The target is a GIY-YIG domain-containing protein.

Target sequence: MASVPERAWRAYLVRCGDGSLYAGATNDVKRRVAQHASGRGARYTRSRPPVVLAWRSPPLDKRAAHRLEARLKRLTRAEKLAITERRATGLLRRLLAASRQPLALASSSAQRA

Starting minibinder sequence: SLYERLARELAAIPSDFFDRNFRRLYTYFNAEFLAEDARLAAAGDEEGLEELDEAFEAFYQLFWERWQRVQEERRRRQQ

A model of the two together, with the target as the first chain:
Amino acid sequence: MASVPERAWRAYLVRCGDGSLYAGATNDVKRRVAQHASGRGARYTRSRPPVVLAWRSPPLDKRAAHRLEARLKRLTRAEKLAITERRATGLLRRLLAASRQPLALASSSAQRA
Amino acid sequence: SLYERLARELAAIPSDFFDRNFRRLYTYFNAEFLAEDARLAAAGDEEGLEELDEAFEAFYQLFWERWQRVQEERRRRQQ
Repeated sequence: MASVPERAWRAYLVRCGDGSLYAGATNDVKRRVAQHASGRGARYTRSRPPVVLAWRSPPLDKRAAHRLEARLKRLTRAEKLAITERRATGLLRRLLAASRQPLALASSSAQRA
Repeated sequence: SLYERLARELAAIPSDFFDRNFRRLYTYFNAEFLAEDARLAAAGDEEGLEELDEAFEAFYQLFWERWQRVQEERRRRQQ
């Protein structure tokens, strides 16, 4: 065995102490949450302890994870909360499908839709 | 299991200690999960890693609930 397999990328939501939900993407959710816990995470979460994992996506490639993160950041708090409570199956399915498109630039499908 | 041990440790922490030290406790609990993740990854134990992910999510629901209760207790004492 030459090396440990590369970890899959995921988008995720964390819950902050002020009740807000922060979106991110990473290839190591537990390590990223630990960075938030130590105050070495994002500026937004550093000022809002505690920061806990509220939801994580299925495995994605890196670009898809970052596209899903961007889509999550545009959601309302109510929509993010519904995702963390598993009450937004249709919304999540659409976000995942949109995030998984293999090549948005060459296909120009995003430009026509 | 790791989840069961950490849940017991969390429950045993006095509220005043939790309130004053929650960042250190949060860091401690994360370190426990990271150590187990490294062990399972080195062993190639993908089923164990999936179970650990589920335990991580469940544990932090408990941690959040504890933090909320401690904040409510503090607020009542300040009134």

Every structure and every effect on binding described here comes from computation, not from an experiment.

The first design makes the mutation W67->H in the parent, meaning the best binder so far, which for now is the starting sequence. W67 sits on binder helix 3 and rests against target loop residues G17 and P50. After this mutation, the binder shows a predicted loss in affinity relative to the parent. H67 cannot be placed with confidence, but its smaller, more polar ring probably covers this glycine and proline surface less well. W67 stays.

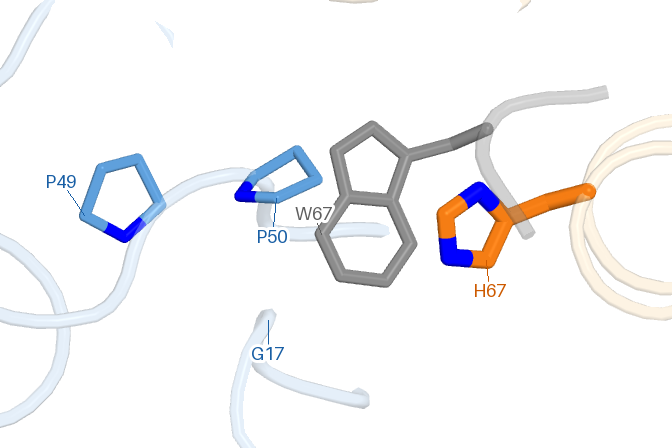
W67->H beside target G17, P49 and P50, with the old side chain in gray, the new one in orange and target residues in blue. These views use one predicted model apiece and draw its polar contacts as dashes; some don't hold up in repeat predictions, and the text doesn't count them.

On binder helix 2, Y26 touches target A37 and V51 and hydrogen-bonds to the V51 backbone. With Y26->D, modelled binding drops sharply. No reliable pose emerges, though one plausible cost is that a negative charge must shed water to sit among nonpolar side chains. The mutation is discarded.

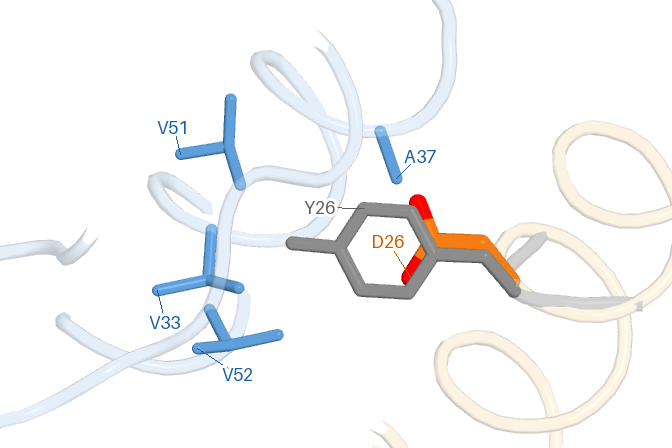
Y26->D, laid onto the parent's pose, with target V33, A37, V51 and V52.

Y26->F removes only the hydroxyl from the tyrosine that meets target A37 and V51. Once phenylalanine is in place, the binder is expected to bind about as before. F26 contacts target A37, V51 and V52 without the backbone hydrogen bond, which suggests that the tyrosine's bond adds little or that the new packing offsets its loss. The parent is unchanged.

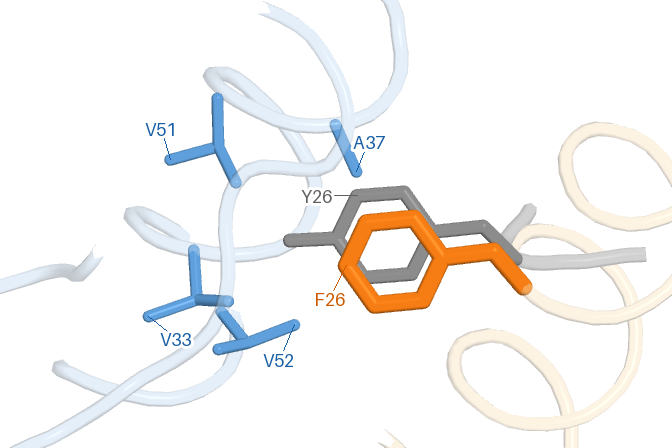
Y26->F among target V33, A37, V51 and V52.

D53->E lengthens an acidic side chain on binder helix 3 that forms salt bridges with target K30 and R56. After the change, computed affinity falls below the parent's. The new contacts are uncertain. Since the charge is the same, the likely issue is reach: an extra methylene may carry the carboxylate away from its best position between the basic groups. D53 is retained.

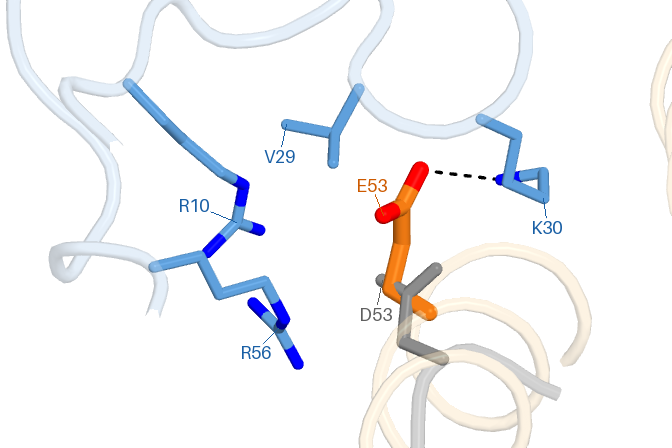
D53->E with target R10, V29, K30 and R56.

Binder D37, on helix 2, pairs with the positive charges of target R7 and K30 and also lies against the K30 side chain. The next design tries D37->W, and predicted binding drops steeply. The model offers no dependable arrangement for it. Tryptophan cannot form salt bridges and needs much more room, and either could account for the loss. The aspartate remains.

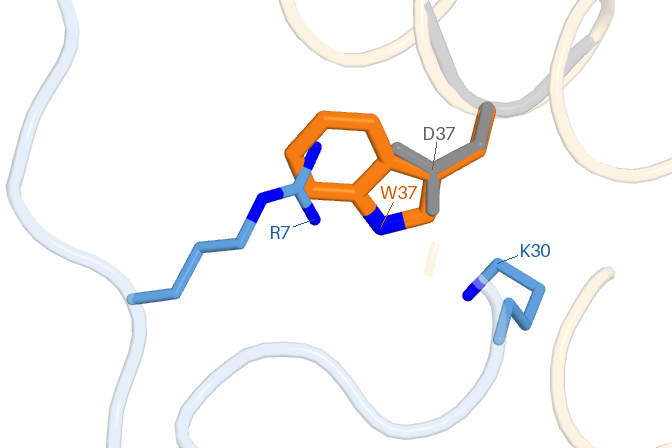
D37->W, superimposed on the parent's pose, with target R7 and K30.

E57->F replaces a glutamate on binder helix 3 that touches target L53 and forms salt bridges with R56 and R86. With this mutation made, the binder is predicted to hold the target much as the parent does. F57 lies against target L53 and A54, so nonpolar contact apparently makes up for the lost charge pairing. The mutation is not carried forward.

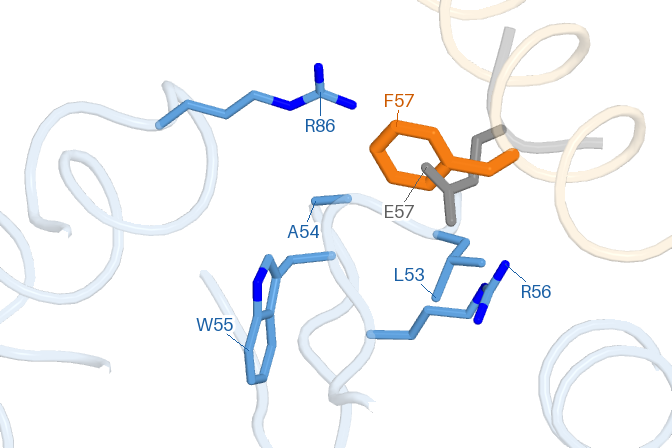
E57->F near target L53, A54, W55, R56 and R86.

Next door, binder F56 fits against target K30, V33 and L53. After F56->W, the binder shows lower computed affinity than the parent. The tryptophan's position is unresolved, but its fused rings may be too broad for the space between these side chains. The parent stands.

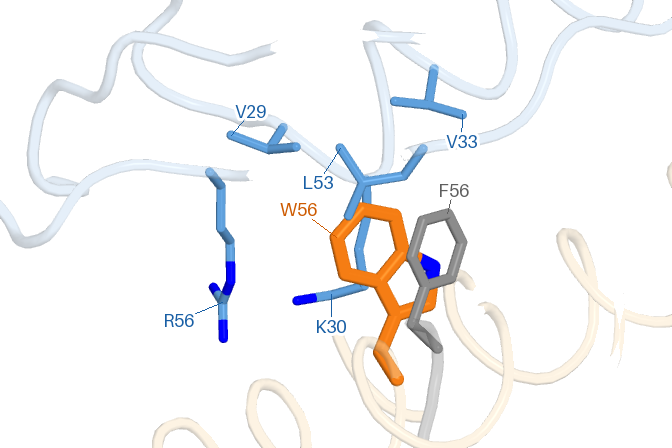
F56->W with target V29, K30, V33, L53 and R56.

F56->I puts a branched aliphatic side chain in place of the same ring, which touches target K30, V33 and L53. Binding drops by a large margin in the model, and the mutation is set aside. There is no trustworthy pose to inspect. Hydrophobicity alone seems insufficient here, perhaps because isoleucine lacks the reach and flat face of a phenyl ring.

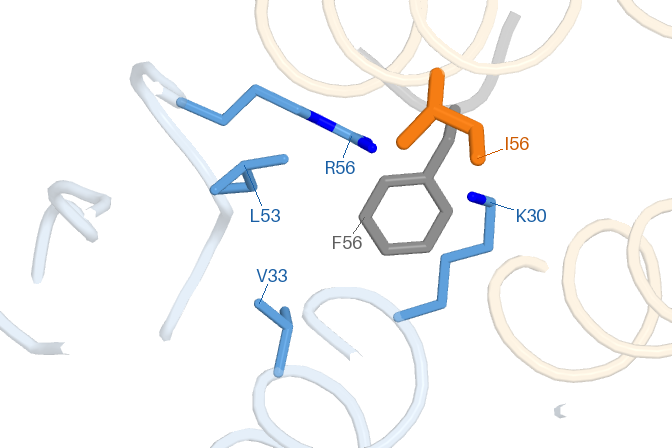
F56->I with target K30, V33, L53 and R56.

E57->W revisits the binder glutamate that contacts target L53, R56 and R86. Once it carries tryptophan, the binder is expected to bind more loosely, so E57 is kept. The contacts of W57 cannot be assigned reliably. Phenylalanine removes the same charge without a clear penalty, which points to the size or shape of tryptophan as the likelier problem.

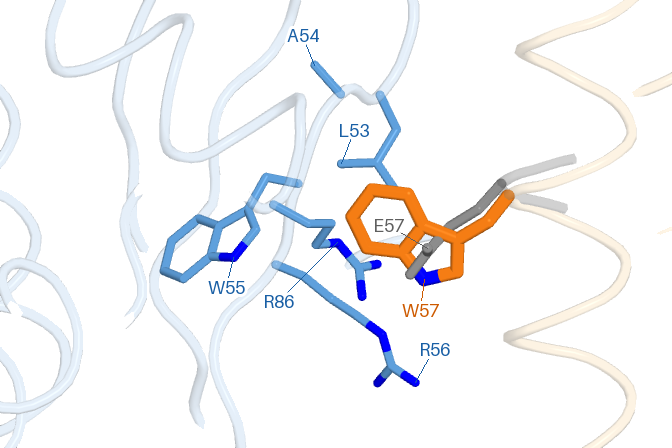
E57->W near target L53, A54, W55, R56 and R86.

F56->Y adds a hydroxyl to the binder ring that sits against target K30, V33 and L53. After this mutation, the binder shows a predicted gain in affinity, and the design becomes the parent. Y56 touches target K30 and L53 but not V33. Elsewhere, binder N30 loses contact with target A34, and binder L34 with target R31. These contacts do not explain the gain, although tyrosine does preserve the six-membered ring that appears to suit the site.

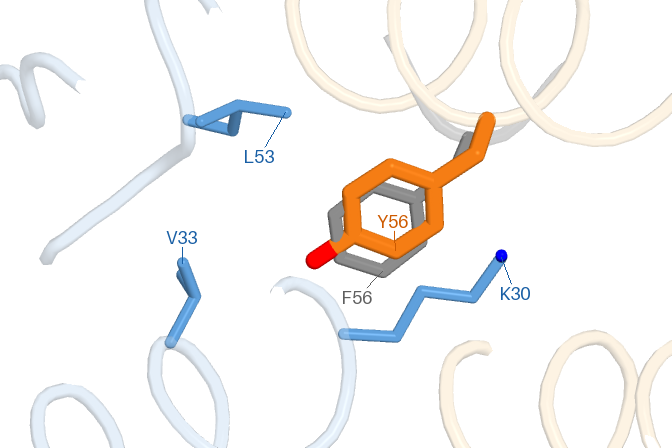
F56->Y beside target K30, V33 and L53.

In the new parent, binder Y26 leans on target A34, A37 and V52, with no hydrogen bond to V51. When Y26->N is tried, modelled binding rises greatly. N26 hydrogen-bonds to the target V51 backbone, binder N30 and L34 regain target A34 and R31 respectively, and binder F63 reaches target V52. A compact, neutral amide may satisfy the backbone while letting the helices settle against the target. Unlike the similarly sized aspartate, it can donate a hydrogen bond and brings no charge to bury. N26 is carried forward with Y56.

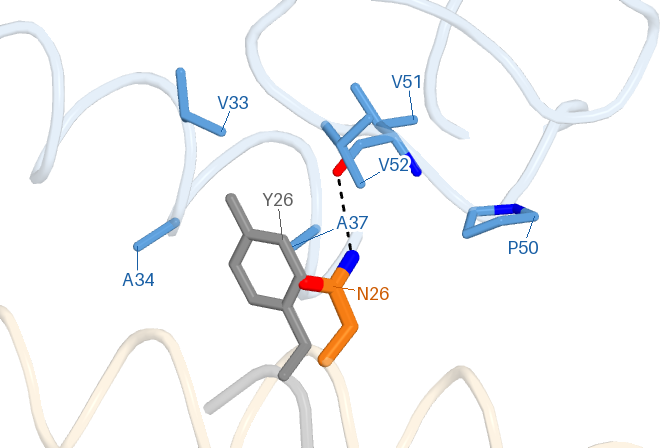
Y26->N among target V33, A34, A37, P50, V51 and V52.

Y60->Q changes a residue on binder helix 3 that touches V52 in a target strand. Once glutamine is introduced, the binder is predicted to bind more tightly. Q60 keeps that contact, adds target L53 and hydrogen-bonds to the L53 backbone. Binder N26, L34 and Y56 pick up target P50, A34 and V33 respectively, while binder F63 leaves V52. The flexible amide probably helps by reaching an available backbone group on the strand, though the surrounding adjustments may contribute. This design is now the parent.

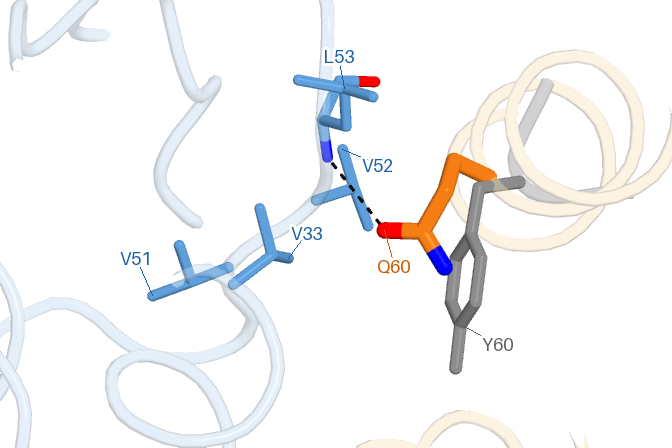
Y60->Q with target V33, V51, V52 and L53.

L52, on binder helix 3, rests on target K30. After L52->Q, computed affinity is about level with the parent's. Q52 only grazes the lysine, suggesting that the leucine's contact contributes little. The parent keeps L52.

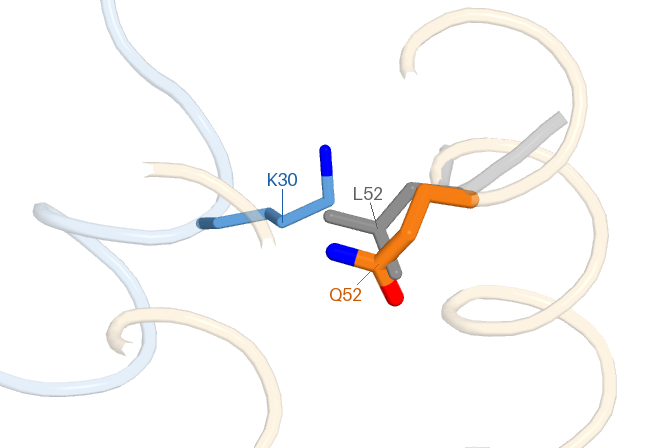
L52->Q next to target K30.

Binder N30, on helix 2, faces A34 on a target helix. This design tries N30->Y, and predicted binding falls heavily. Y30 touches target K30, R31 and A34 and hydrogen-bonds to the backbone of K30 and R31. However, binder N26 loses target P50, binder L52 loses K30, and binder Y56 loses V33. The large ring may wedge between the helices and disturb the wider fit, so a residue's own contacts can be a poor guide to its value. N30 stays.

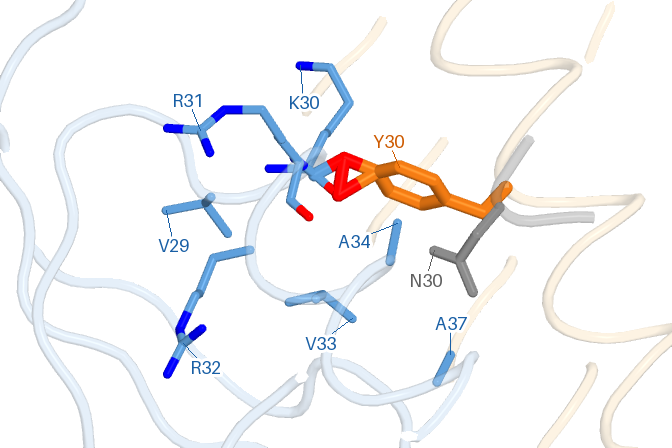
N30->Y with target V29, K30, R31, R32, V33, A34 and A37.

E57->I removes a binder glutamate that, in the current parent, forms a salt bridge with target R56. With isoleucine installed, the binder is expected to bind much as before. I57 lies against target L53, apparently another even exchange of charge pairing for nonpolar contact, as with phenylalanine. The mutation is not taken up.

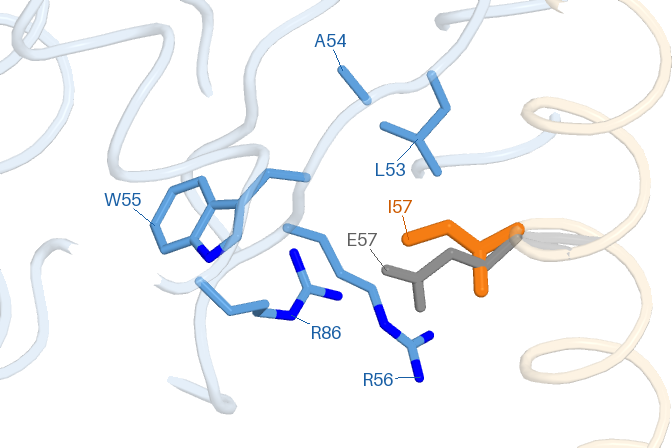
E57->I near target L53, A54, W55, R56 and R86.

N26->Q extends the binder amide that touches target A37 and P50 and bonds to the V51 backbone. After this mutation, predicted affinity roughly matches the parent's. Q26 keeps the hydrogen bond and the A37 contact but not P50, while binder L34 loses target A34 and binder F63 loses target P50. A neutral amide that reaches the backbone seems to matter more than its exact length. N26 remains.

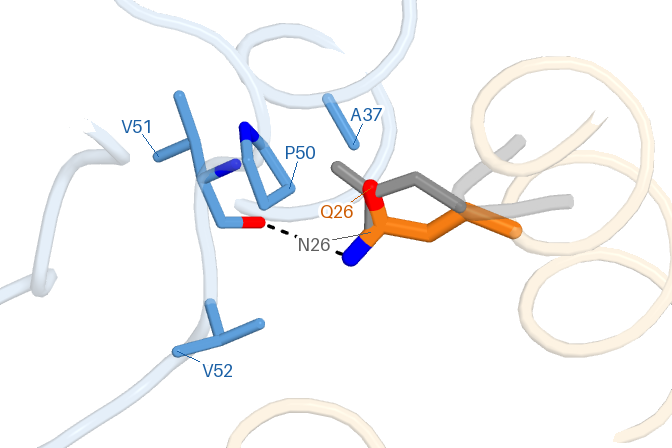
N26->Q beside target A37, P50, V51 and V52.

A41, on binder helix 2, just brushes target loop residues P5 and R7. With A41->G, binding holds steady in the model. G41 has no persistent contact with the target, consistent with a position at the rim of the interface. Glycine also tends to destabilize helices, and the parent retains alanine.

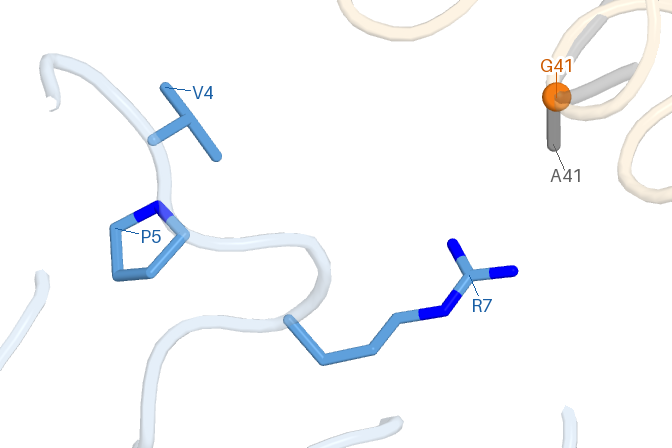
A41->G with target V4, P5 and R7.

Y56->F restores the binder's starting residue where tyrosine now contacts target K30, V33 and L53. Once the hydroxyl is gone, the binder is predicted to bind about as tightly as the parent. F56 touches the same residues, although binder N26 and F63 both lose target P50. Tyrosine's earlier advantage may therefore depend on its surroundings, which have since changed at binder positions 26 and 60. Y56 is kept.

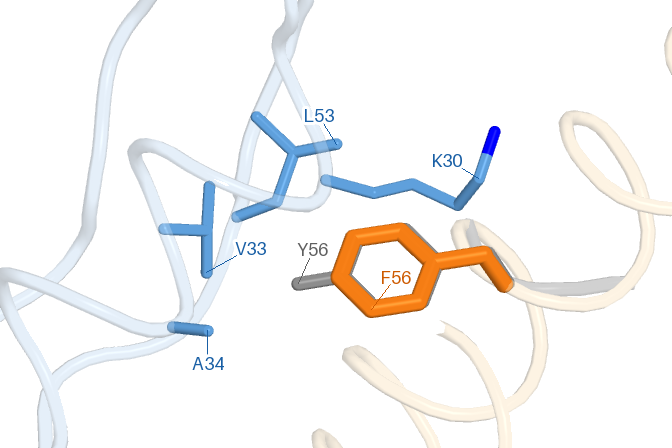
Y56->F with target K30, V33, A34 and L53.

F22, on binder helix 2, covers the target's loop prolines P49 and P50. After F22->S, the binder shows about the same computed affinity as the parent. S22 still touches target P50, and binder F63 gains contact with target V52. Either the ring contributes little or that adjustment compensates for its removal. The parent is unchanged.

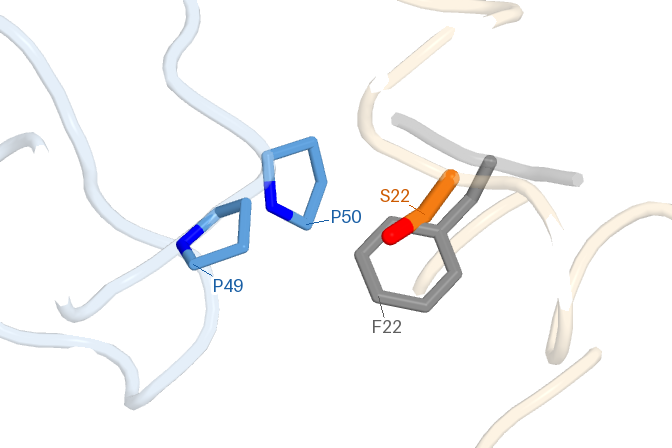
F22->S beside target P49 and P50.

The best design overall combines F56->Y, Y26->N and Y60->Q. It is predicted to bind far more tightly than the starting binder, and its interface is modelled with confidence.

Final sequence: SLYERLARELAAIPSDFFDRNFRRLNTYFNAEFLAEDARLAAAGDEEGLEELDEAYEAFQQLFWERWQRVQEERRRRQQ

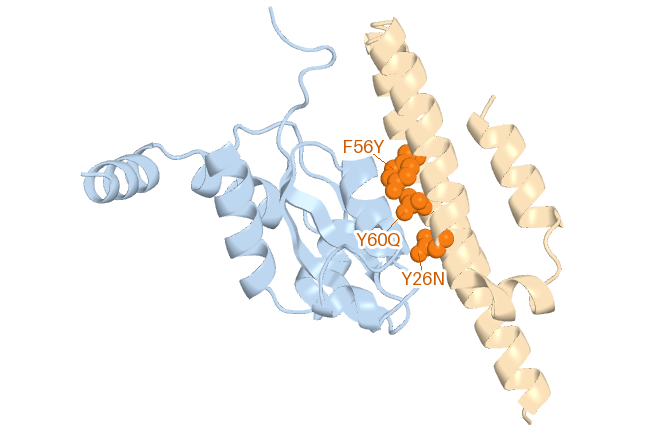
The whole final complex, with the target in pale blue, the binder in pale orange and the side chains from Y26->N, F56->Y and Y60->Q as orange spheres.

Against this target, the predictions favor neutral amides that hydrogen-bond to the backbone of the strand running from V51 to L53. That means asparagine or glutamine at binder position 26 and glutamine at 60. They also favor a six-membered aromatic ring, tyrosine or phenylalanine, at binder position 56 against target K30, V33 and L53, and tryptophan over histidine at 67 against target G17 and P50. Aspartates at binder positions 37 and 53 suit the basic patch formed by target R7, K30 and R56. Binder R23, L34, F63 and W64 also lie in the modelled interface, but no mutation tests their importance.

There is more freedom at binder positions 22, 41 and 52, where the substitutions tried leave predicted binding about level, and at 57, which accepts glutamate, phenylalanine or isoleucine. The predictions disfavor aspartate at 26, the longer glutamate at 53 and isoleucine at 56. They also argue against adding too much bulk, whether as tyrosine at 30 or as tryptophan at 37, 56 or 57.